# Reading an Interface: A Minibinder Against a CENP-V/GFA Domain-Containing Protein

The target is a CENP-V/GFA domain-containing protein from *Dyella*.

Target sequence: MASIVKTIHQRSACACGASGTHIDGATVARFVCHCRICQSLYQQPWADVVVFRPGAITLSVPNELTFRQYRAFPALNRGVCAACGSPVAAFTPGASLIGLAFVPSRTFEHPEDLPPATQHIFYDSRVADVEDDLPKVSGYWPSERAVIGMIMRGLMAKPA

Starting design, a minibinder: NKKEILYKLIKQFAKKVFKLTGDRDGDDLADDVLKAVEDNKGNKRVVFAVVVKFWEDFFENIDDNDEDDDKINAEIMELLLIFAEMIDELDELE

Computed backbone of the complex, before any changes:
Amino acid sequence: MASIVKTIHQRSACACGASGTHIDGATVARFVCHCRICQSLYQQPWADVVVFRPGAITLSVPNELTFRQYRAFPALNRGVCAACGSPVAAFTPGASLIGLAFVPSRTFEHPEDLPPATQHIFYDSRVADVEDDLPKVSGYWPSERAVIGMIMRGLMAKPA
Amino acid sequence: NKKEILYKLIKQFAKKVFKLTGDRDGDDLADDVLKAVEDNKGNKRVVFAVVVKFWEDFFENIDDNDEDDDKINAEIMELLLIFAEMIDELDELE
Repeated sequence: MASIVKTIHQRSACACGASGTHIDGATVARFVCHCRICQSLYQQPWADVVVFRPGAITLSVPNELTFRQYRAFPALNRGVCAACGSPVAAFTPGASLIGLAFVPSRTFEHPEDLPPATQHIFYDSRVADVEDDLPKVSGYWPSERAVIGMIMRGLMAKPA
Repeated sequence: NKKEILYKLIKQFAKKVFKLTGDRDGDDLADDVLKAVEDNKGNKRVVFAVVVKFWEDFFENIDDNDEDDDKINAEIMELLLIFAEMIDELDELE
């Protein structure tokens, strides 16, 4: 079984190439979110997101990312490419080296090297059924509990 | 010095738990975590177990109808970030 906590050394970028990151660090978690906010922001039926500590992320130079808080909840500083509008990285508020970062799996140059997603959350808002064996969590607090649990376990684990 | 940072984080965590629950569980949690750290030389699995019990008890009692869900979730995110920093400090003790 592939470990969910894996050291990643690769680049990520939006489809247009103007914005991206360099990833050097361990994954904390990976999940698929079906909430309406993710559907709208990612322009997809769901968002497949990988979680890191911010220290694993270095923004590419130059880049076209603009950071803003699009919703009061979750209160994330979401980096969106000014050229193409695609989200590239989101950070929890506060000091840039403390907290969590969220990177869409689709932005990675080699997504096949990422650990597998482990759960679907906010599944009650799904556009369509997904035919896989992963747990599918519905409801606001059950979904938040699942995310918190995934992150806490990932923070405890050693990378494979 | 690193133990001092960890102890401050534990107190911060407990204070936030008290704010979120509105009772004295935060003080008891802080004492449990501090004792576990001292007795086990900063064993992060013991810290994790204490924190997980708090999370499980909290989620068993939460009401999905609460208009304050976003505000509560923001407080929970802050707790998670303090937990992450506690784990960082514990890893440095290893």

Structures and outcomes alike are computed, not measured: each effect reported here rests on how favorably a structure prediction model rates the interface.

## 1. K44V

The binder with K44V is predicted to underperform the running best, here the starting design, by a wide margin. K44 lies on the binder's helix 3, where its side chain hydrogen-bonds to the backbone of the target's M156 and also rests against that residue. For V44 the model finds no placement it trusts, so no new contacts can be read. Valine is shorter and cannot form a side-chain hydrogen bond, which may be part of the cost. The starting design remains the running best.

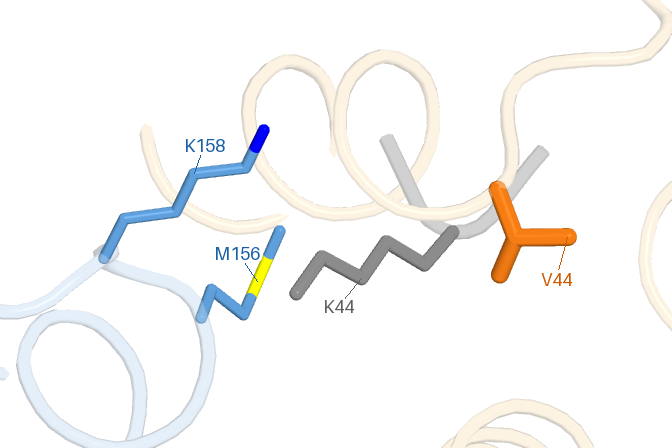
K44V in close-up, with the old side chain in gray, the new one in orange and the target's M156 and K158 in blue. Each close-up shows one of several predicted models, with close polar atoms joined by dashes; the description keeps to bonds found in a majority of the models.

## 2. D70E

If D70E is tested, it should come out far behind the running best, according to the prediction. D70 opens the binder's helix 4 and touches the target's F73. Glutamate keeps the negative charge but is one carbon longer, and the model cannot place the mutant reliably on the target. The extra length may be what this spot tolerates poorly, since charge is unchanged. D70 stays.

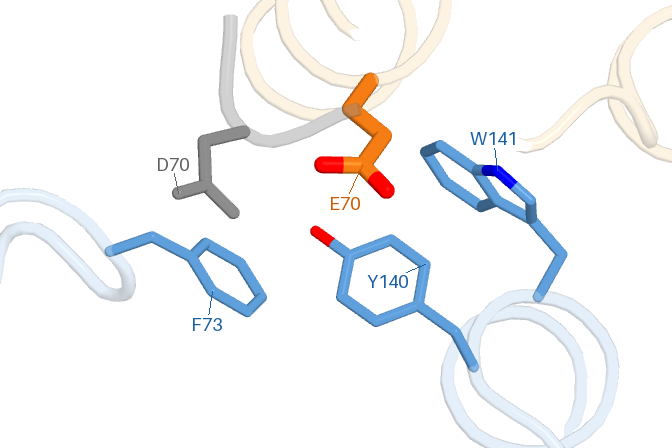
D70E laid onto the earlier design's pose, with the target's F73, Y140 and W141.

## 3. L81F

It would seem that L81F leaves predicted affinity for the target lower. L81, on helix 4 of the binder, nestles against the target's T92, G99 and L100. F81 still meets T92 and G99 but no longer L100. Two neighboring binder residues lose contacts as well: V51 with the target's M152, and L80 with L100. The bulkier aromatic ring probably fits this surface less well than leucine does. L81 is kept.

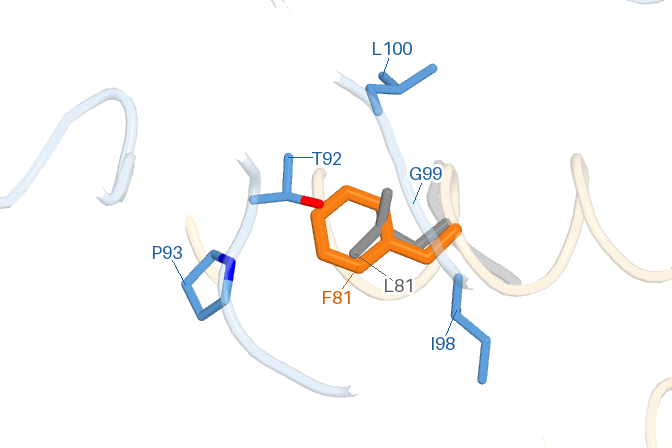
L81F in close-up, with the target's T92, P93, I98, G99 and L100.

## 4. L80M

With L80M, the predicted hold of the binder on the target loosens. L80, also on helix 4, sits against L100, I148 and I151 of the target. M80 keeps the two isoleucines and loses L100, while the binder's A84 loses its contact with the target's L155. One gain appears elsewhere, a salt bridge from the binder's D70 to the target's R71, but it does not offset the rest. Methionine is nonpolar too, so the difference is more likely one of shape than of polarity. The running best is unchanged.

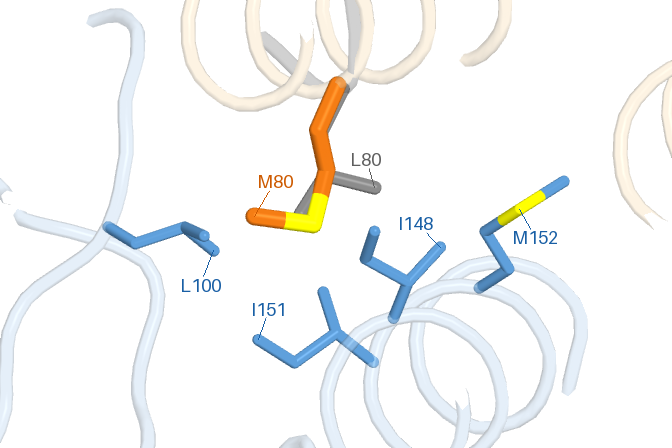
L80M in close-up, with the target's L100, I148, I151 and M152.

## 5. E85I

Predicted binding to the target after E85I: sharply reduced, tentatively. E85 is on the binder's helix 4, close to the target's I98 but making little contact with it. An isoleucine facing an isoleucine looks like a natural nonpolar match, yet the model gives no dependable pose for the mutant. The contacts do not explain why the drop is so large. E85 remains in the running best.

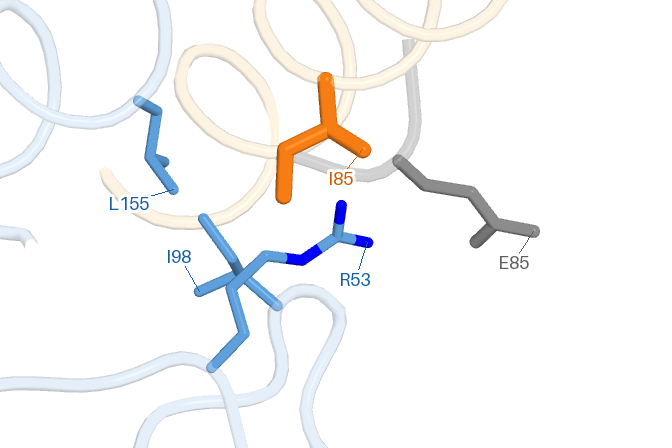
E85I in close-up, with the target's R53, I98 and L155.

## 6. E56D

The binder with E56D is predicted to outbind the running best. E56, on helix 3 of the binder, lies near the target's R145 without engaging it much. D56, one carbon shorter and equally charged, forms a salt bridge with R145. The binder's L80 loses its contact with the target's L100 in the same model, so the change is not all gain. The new pairing of opposite charges is the likeliest source of the improvement. E56D is carried forward, and the mutant becomes the running best.

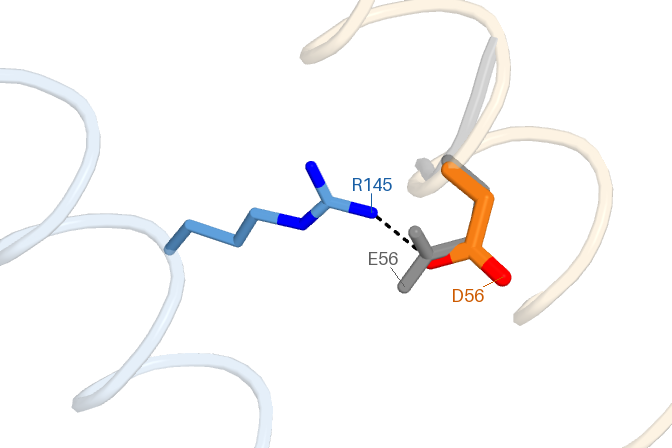
E56D in close-up, with the target's R145.

## 7. D70Q

If D70Q is tested, it should come out far behind the running best, the model suggests. In the design that now carries D56, D70 does more than it did at the start: it forms a salt bridge with the target's R71, a hydrogen bond with Y140 and a contact with F73. Glutamine is uncharged and longer, and the mutant has no pose the model stands behind. Losing the charge may hurt, but D70E kept the charge and also fell far, so length is the reason that fits both. D70 is retained.

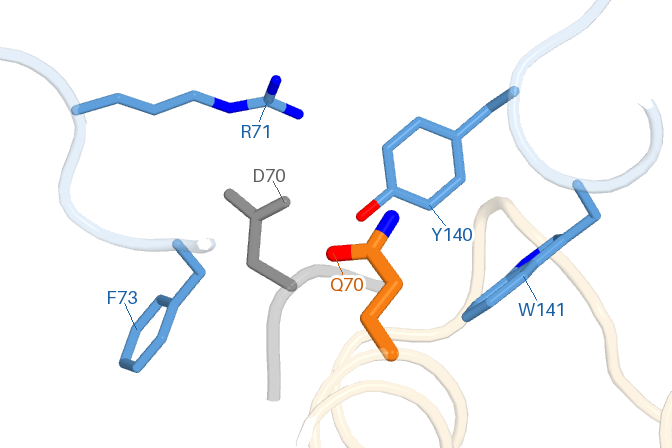
D70Q laid onto the earlier design's pose, with the target's R71, F73, Y140 and W141.

## 8. D70P

It would seem that D70P leaves predicted affinity for the target higher. This is surprising from the contacts alone: P70 has no lasting contact with the target, so the salt bridge to R71, the hydrogen bond to Y140 and the contact with F73 all go. The binder's D69 also lets go of Y140 and W141. In return, the binder's F59 reaches the target's E144, its E67 meets Y140, and the backbone of D63 hydrogen-bonds to W141. Proline is often well suited to the first turn of a helix, so a steadier start to helix 4 may contribute, though the model does not show this directly. D70P joins E56D in the running best.

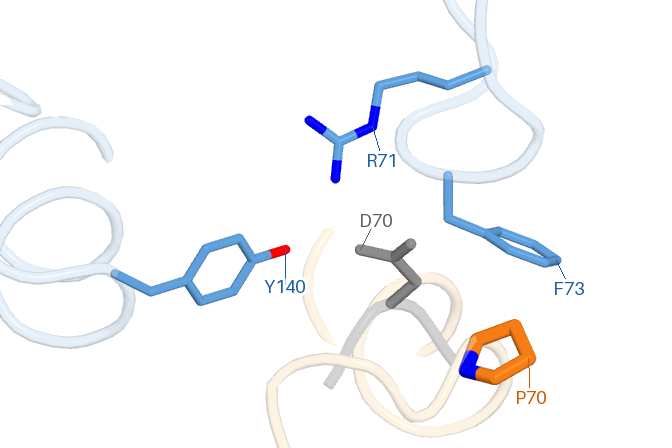
D70P in close-up, with the target's R71, F73 and Y140.

## 9. K44R

With K44R, the predicted hold of the binder on the target loosens. In the current design K44 rests against the target's M156. R44 keeps that contact and adds side-chain hydrogen bonds to the backbone of L155 and M156, so locally it appears to do more. Elsewhere, the backbone hydrogen bond from the binder's D63 to the target's W141 disappears. That loss may matter, but the contacts do not settle why the richer local bonding fails to pay. K44 stays.

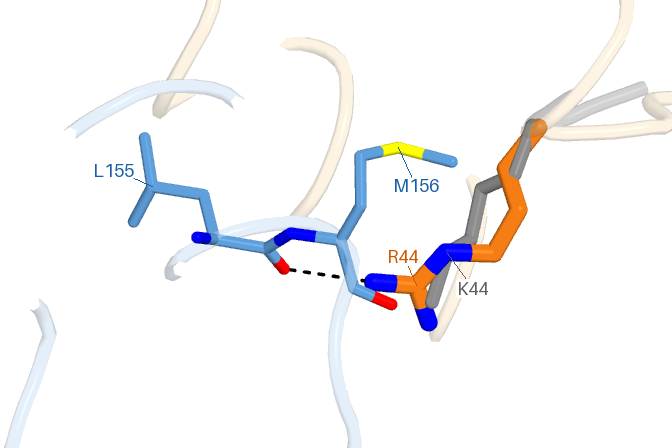
K44R in close-up, with the target's L155 and M156.

## 10. E85I

Predicted binding to the target after E85I: again sharply reduced, tentatively. The substitution is the same as in the fifth mutant, now made alongside D56 and P70. Here E85 does rest against the target's I98, yet replacing it with isoleucine once more leaves the model without a convincing pose. The result repeats in a changed background, but its cause is still not visible in the contacts. E85 is kept.

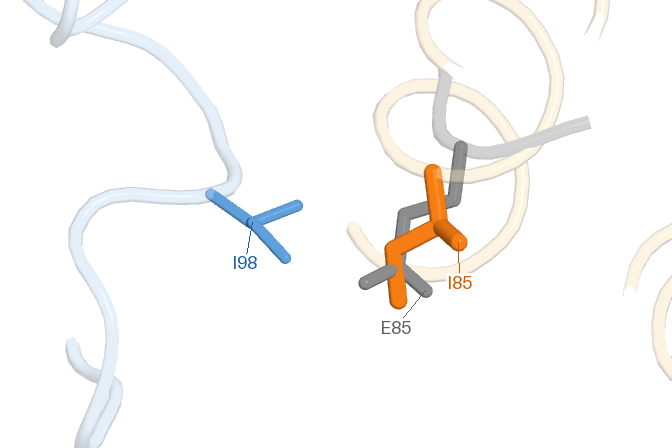
E85I laid onto the earlier design's pose, with the target's I98.

## 11. D56E

The binder with D56E is predicted to underperform the running best. This substitution restores the original glutamate while leaving P70 in place. The salt bridge between the binder's D56 and the target's R145 dwindles to a slight contact, and the backbone hydrogen bond from the binder's D63 to W141 is lost. The binder's D68 gains a contact with Y140. As with E56D, the shorter acid appears better matched to R145. D56 remains.

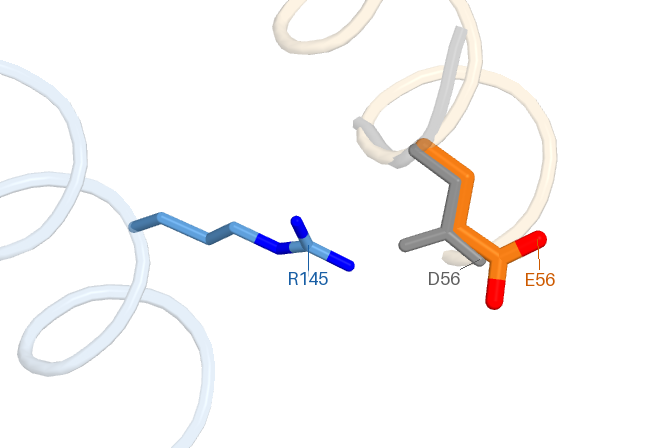
D56E in close-up, with the target's R145.

## 12. L80M

If L80M is tested, it should come out far behind the running best, on the model's evidence. In this background L80 again touches all three of the target's L100, I148 and I151. With methionine, the model no longer commits to a binding pose, a larger setback than the same substitution caused earlier. Both results are consistent with a nonpolar pocket that favors leucine's branched shape over methionine's flexible chain. L80 stays.

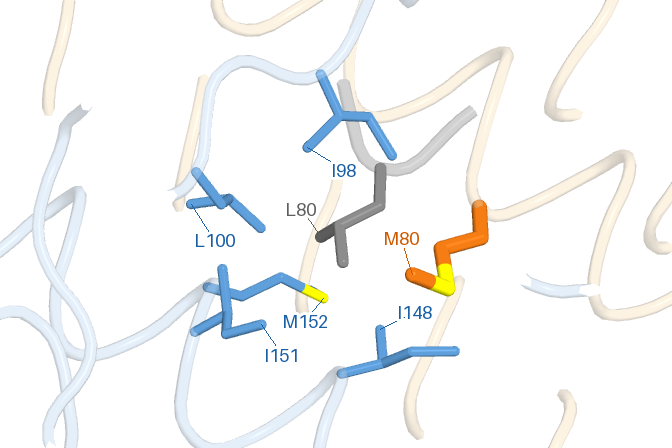
L80M in close-up, with the target's I98, L100, I148, I151 and M152.

## 13. A84D

It would seem that A84D leaves predicted affinity for the target far lower. A84 is a small residue on the binder's helix 4, lying close to the target's R53 and L155 with only slight contact. An aspartate might be hoped to pair with R53, but the mutant gets no reliable pose. Placing a charge beside nonpolar L155 is a plausible cost. A84 is retained.

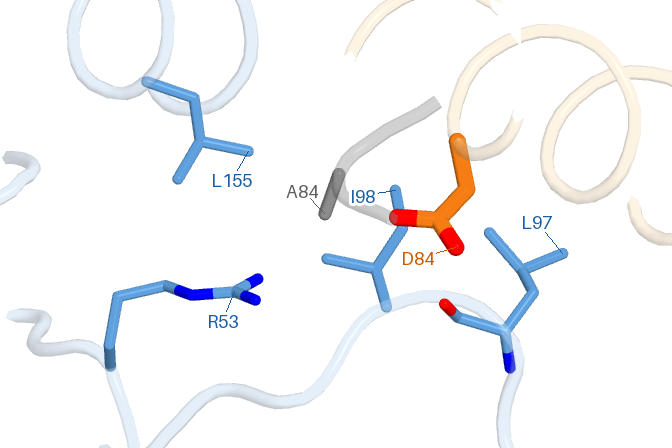
A84D in close-up, with the target's R53, L97, I98 and L155.

## 14. E67F

With E67F, the predicted hold of the binder on the target loosens greatly. E67 sits in the loop before helix 4 and lies against the target's Y140 and W141. Phenylalanine could in principle add aromatic contact with both, yet the model offers no pose worth trusting. The known contacts do not say why. E67 stays in the running best.

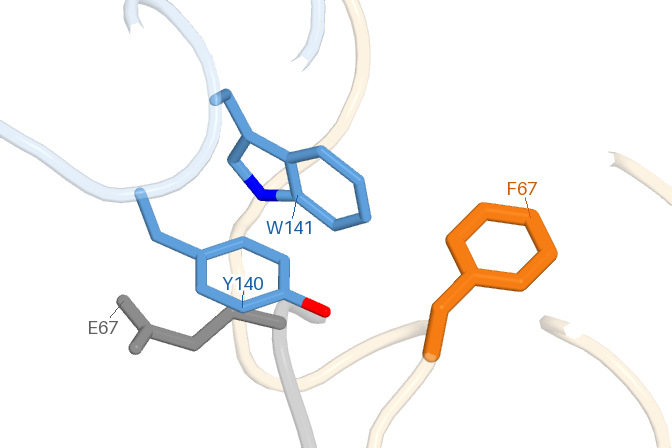
E67F laid onto the earlier design's pose, with the target's Y140 and W141.

## 15. F83L

Predicted binding to the target after F83L: strongly reduced, tentatively. F83, on helix 4 of the binder, fits against M152 and L155 of the target. Leucine is also nonpolar but smaller and without a ring, and the mutant is left with no well-supported pose. The lost bulk probably leaves this greasy patch less well covered. F83 is kept.

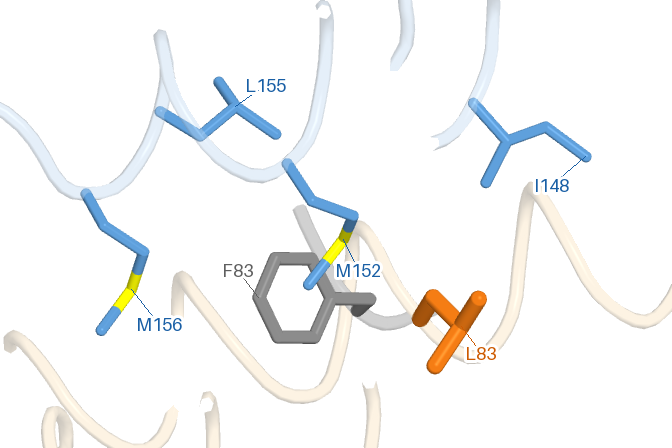
F83L in close-up, with the target's I148, M152, L155 and M156.

## 16. N73I

The binder with N73I is predicted to underperform the running best by a wide margin. N73, on helix 4 of the binder, touches the target's F73 and Y140 and hydrogen-bonds to Y140. Isoleucine could still offer nonpolar contact, but its side chain cannot form hydrogen bonds, and the model reaches no firm pose. Loss of the polar link to Y140 is the likeliest reason. N73 stays.

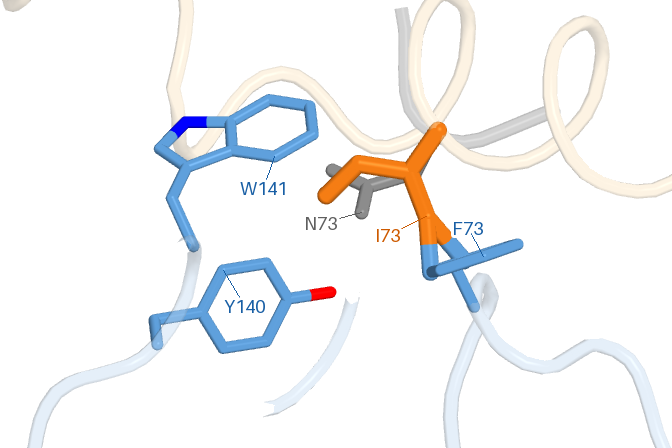
N73I in close-up, with the target's F73, Y140 and W141.

## The resulting design

The overall best is the eighth mutant, which differs from the starting design by E56D and D70P and is predicted to bind better than it.

Final design: NKKEILYKLIKQFAKKVFKLTGDRDGDDLADDVLKAVEDNKGNKRVVFAVVVKFWDDFFENIDDNDEDDPKINAEIMELLLIFAEMIDELDELE

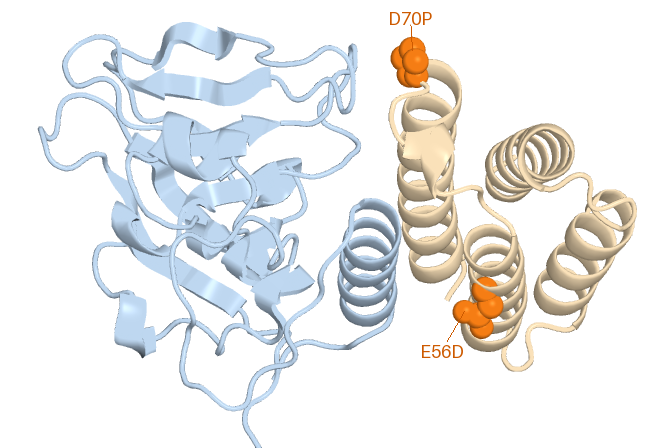
The whole final complex, with the target in pale blue, the binder in pale orange and the side chains that differ from the start as orange spheres.

## What this target wants from a binder

The predictions favor a largely nonpolar interface, edged with a few well-placed polar groups. On the binder's helix 4, L80 and L81 cover the target's L100 and its surroundings, and leucine is preferred at both: methionine at 80 and phenylalanine at 81 each do worse. F83 calls for its full aromatic bulk against M152 and L155. On helix 3, F48, V51, W55 and F59 line the target's helical surface from W141 to M156; they were never varied, so their importance is inferred from contacts alone.

Charge works where its reach is right. Aspartate at 56 pairs with the target's R145 better than glutamate does, a preference seen in both directions. D88 forms a salt bridge with R53, though it too was never varied. N73 should keep its ability to hydrogen-bond with Y140, and lysine at 44 is favored over both valine and arginine.

At position 70, proline is favored over aspartate, and the longer glutamate and glutamine are best avoided, even though proline itself gives up direct contacts. That is a reminder that counting a residue's own contacts can mislead.

Also best avoided are isoleucine at 85, phenylalanine at 67 and aspartate at 84. The first two look reasonable beside their nonpolar or aromatic neighbors and still fare badly, for reasons the contacts leave open.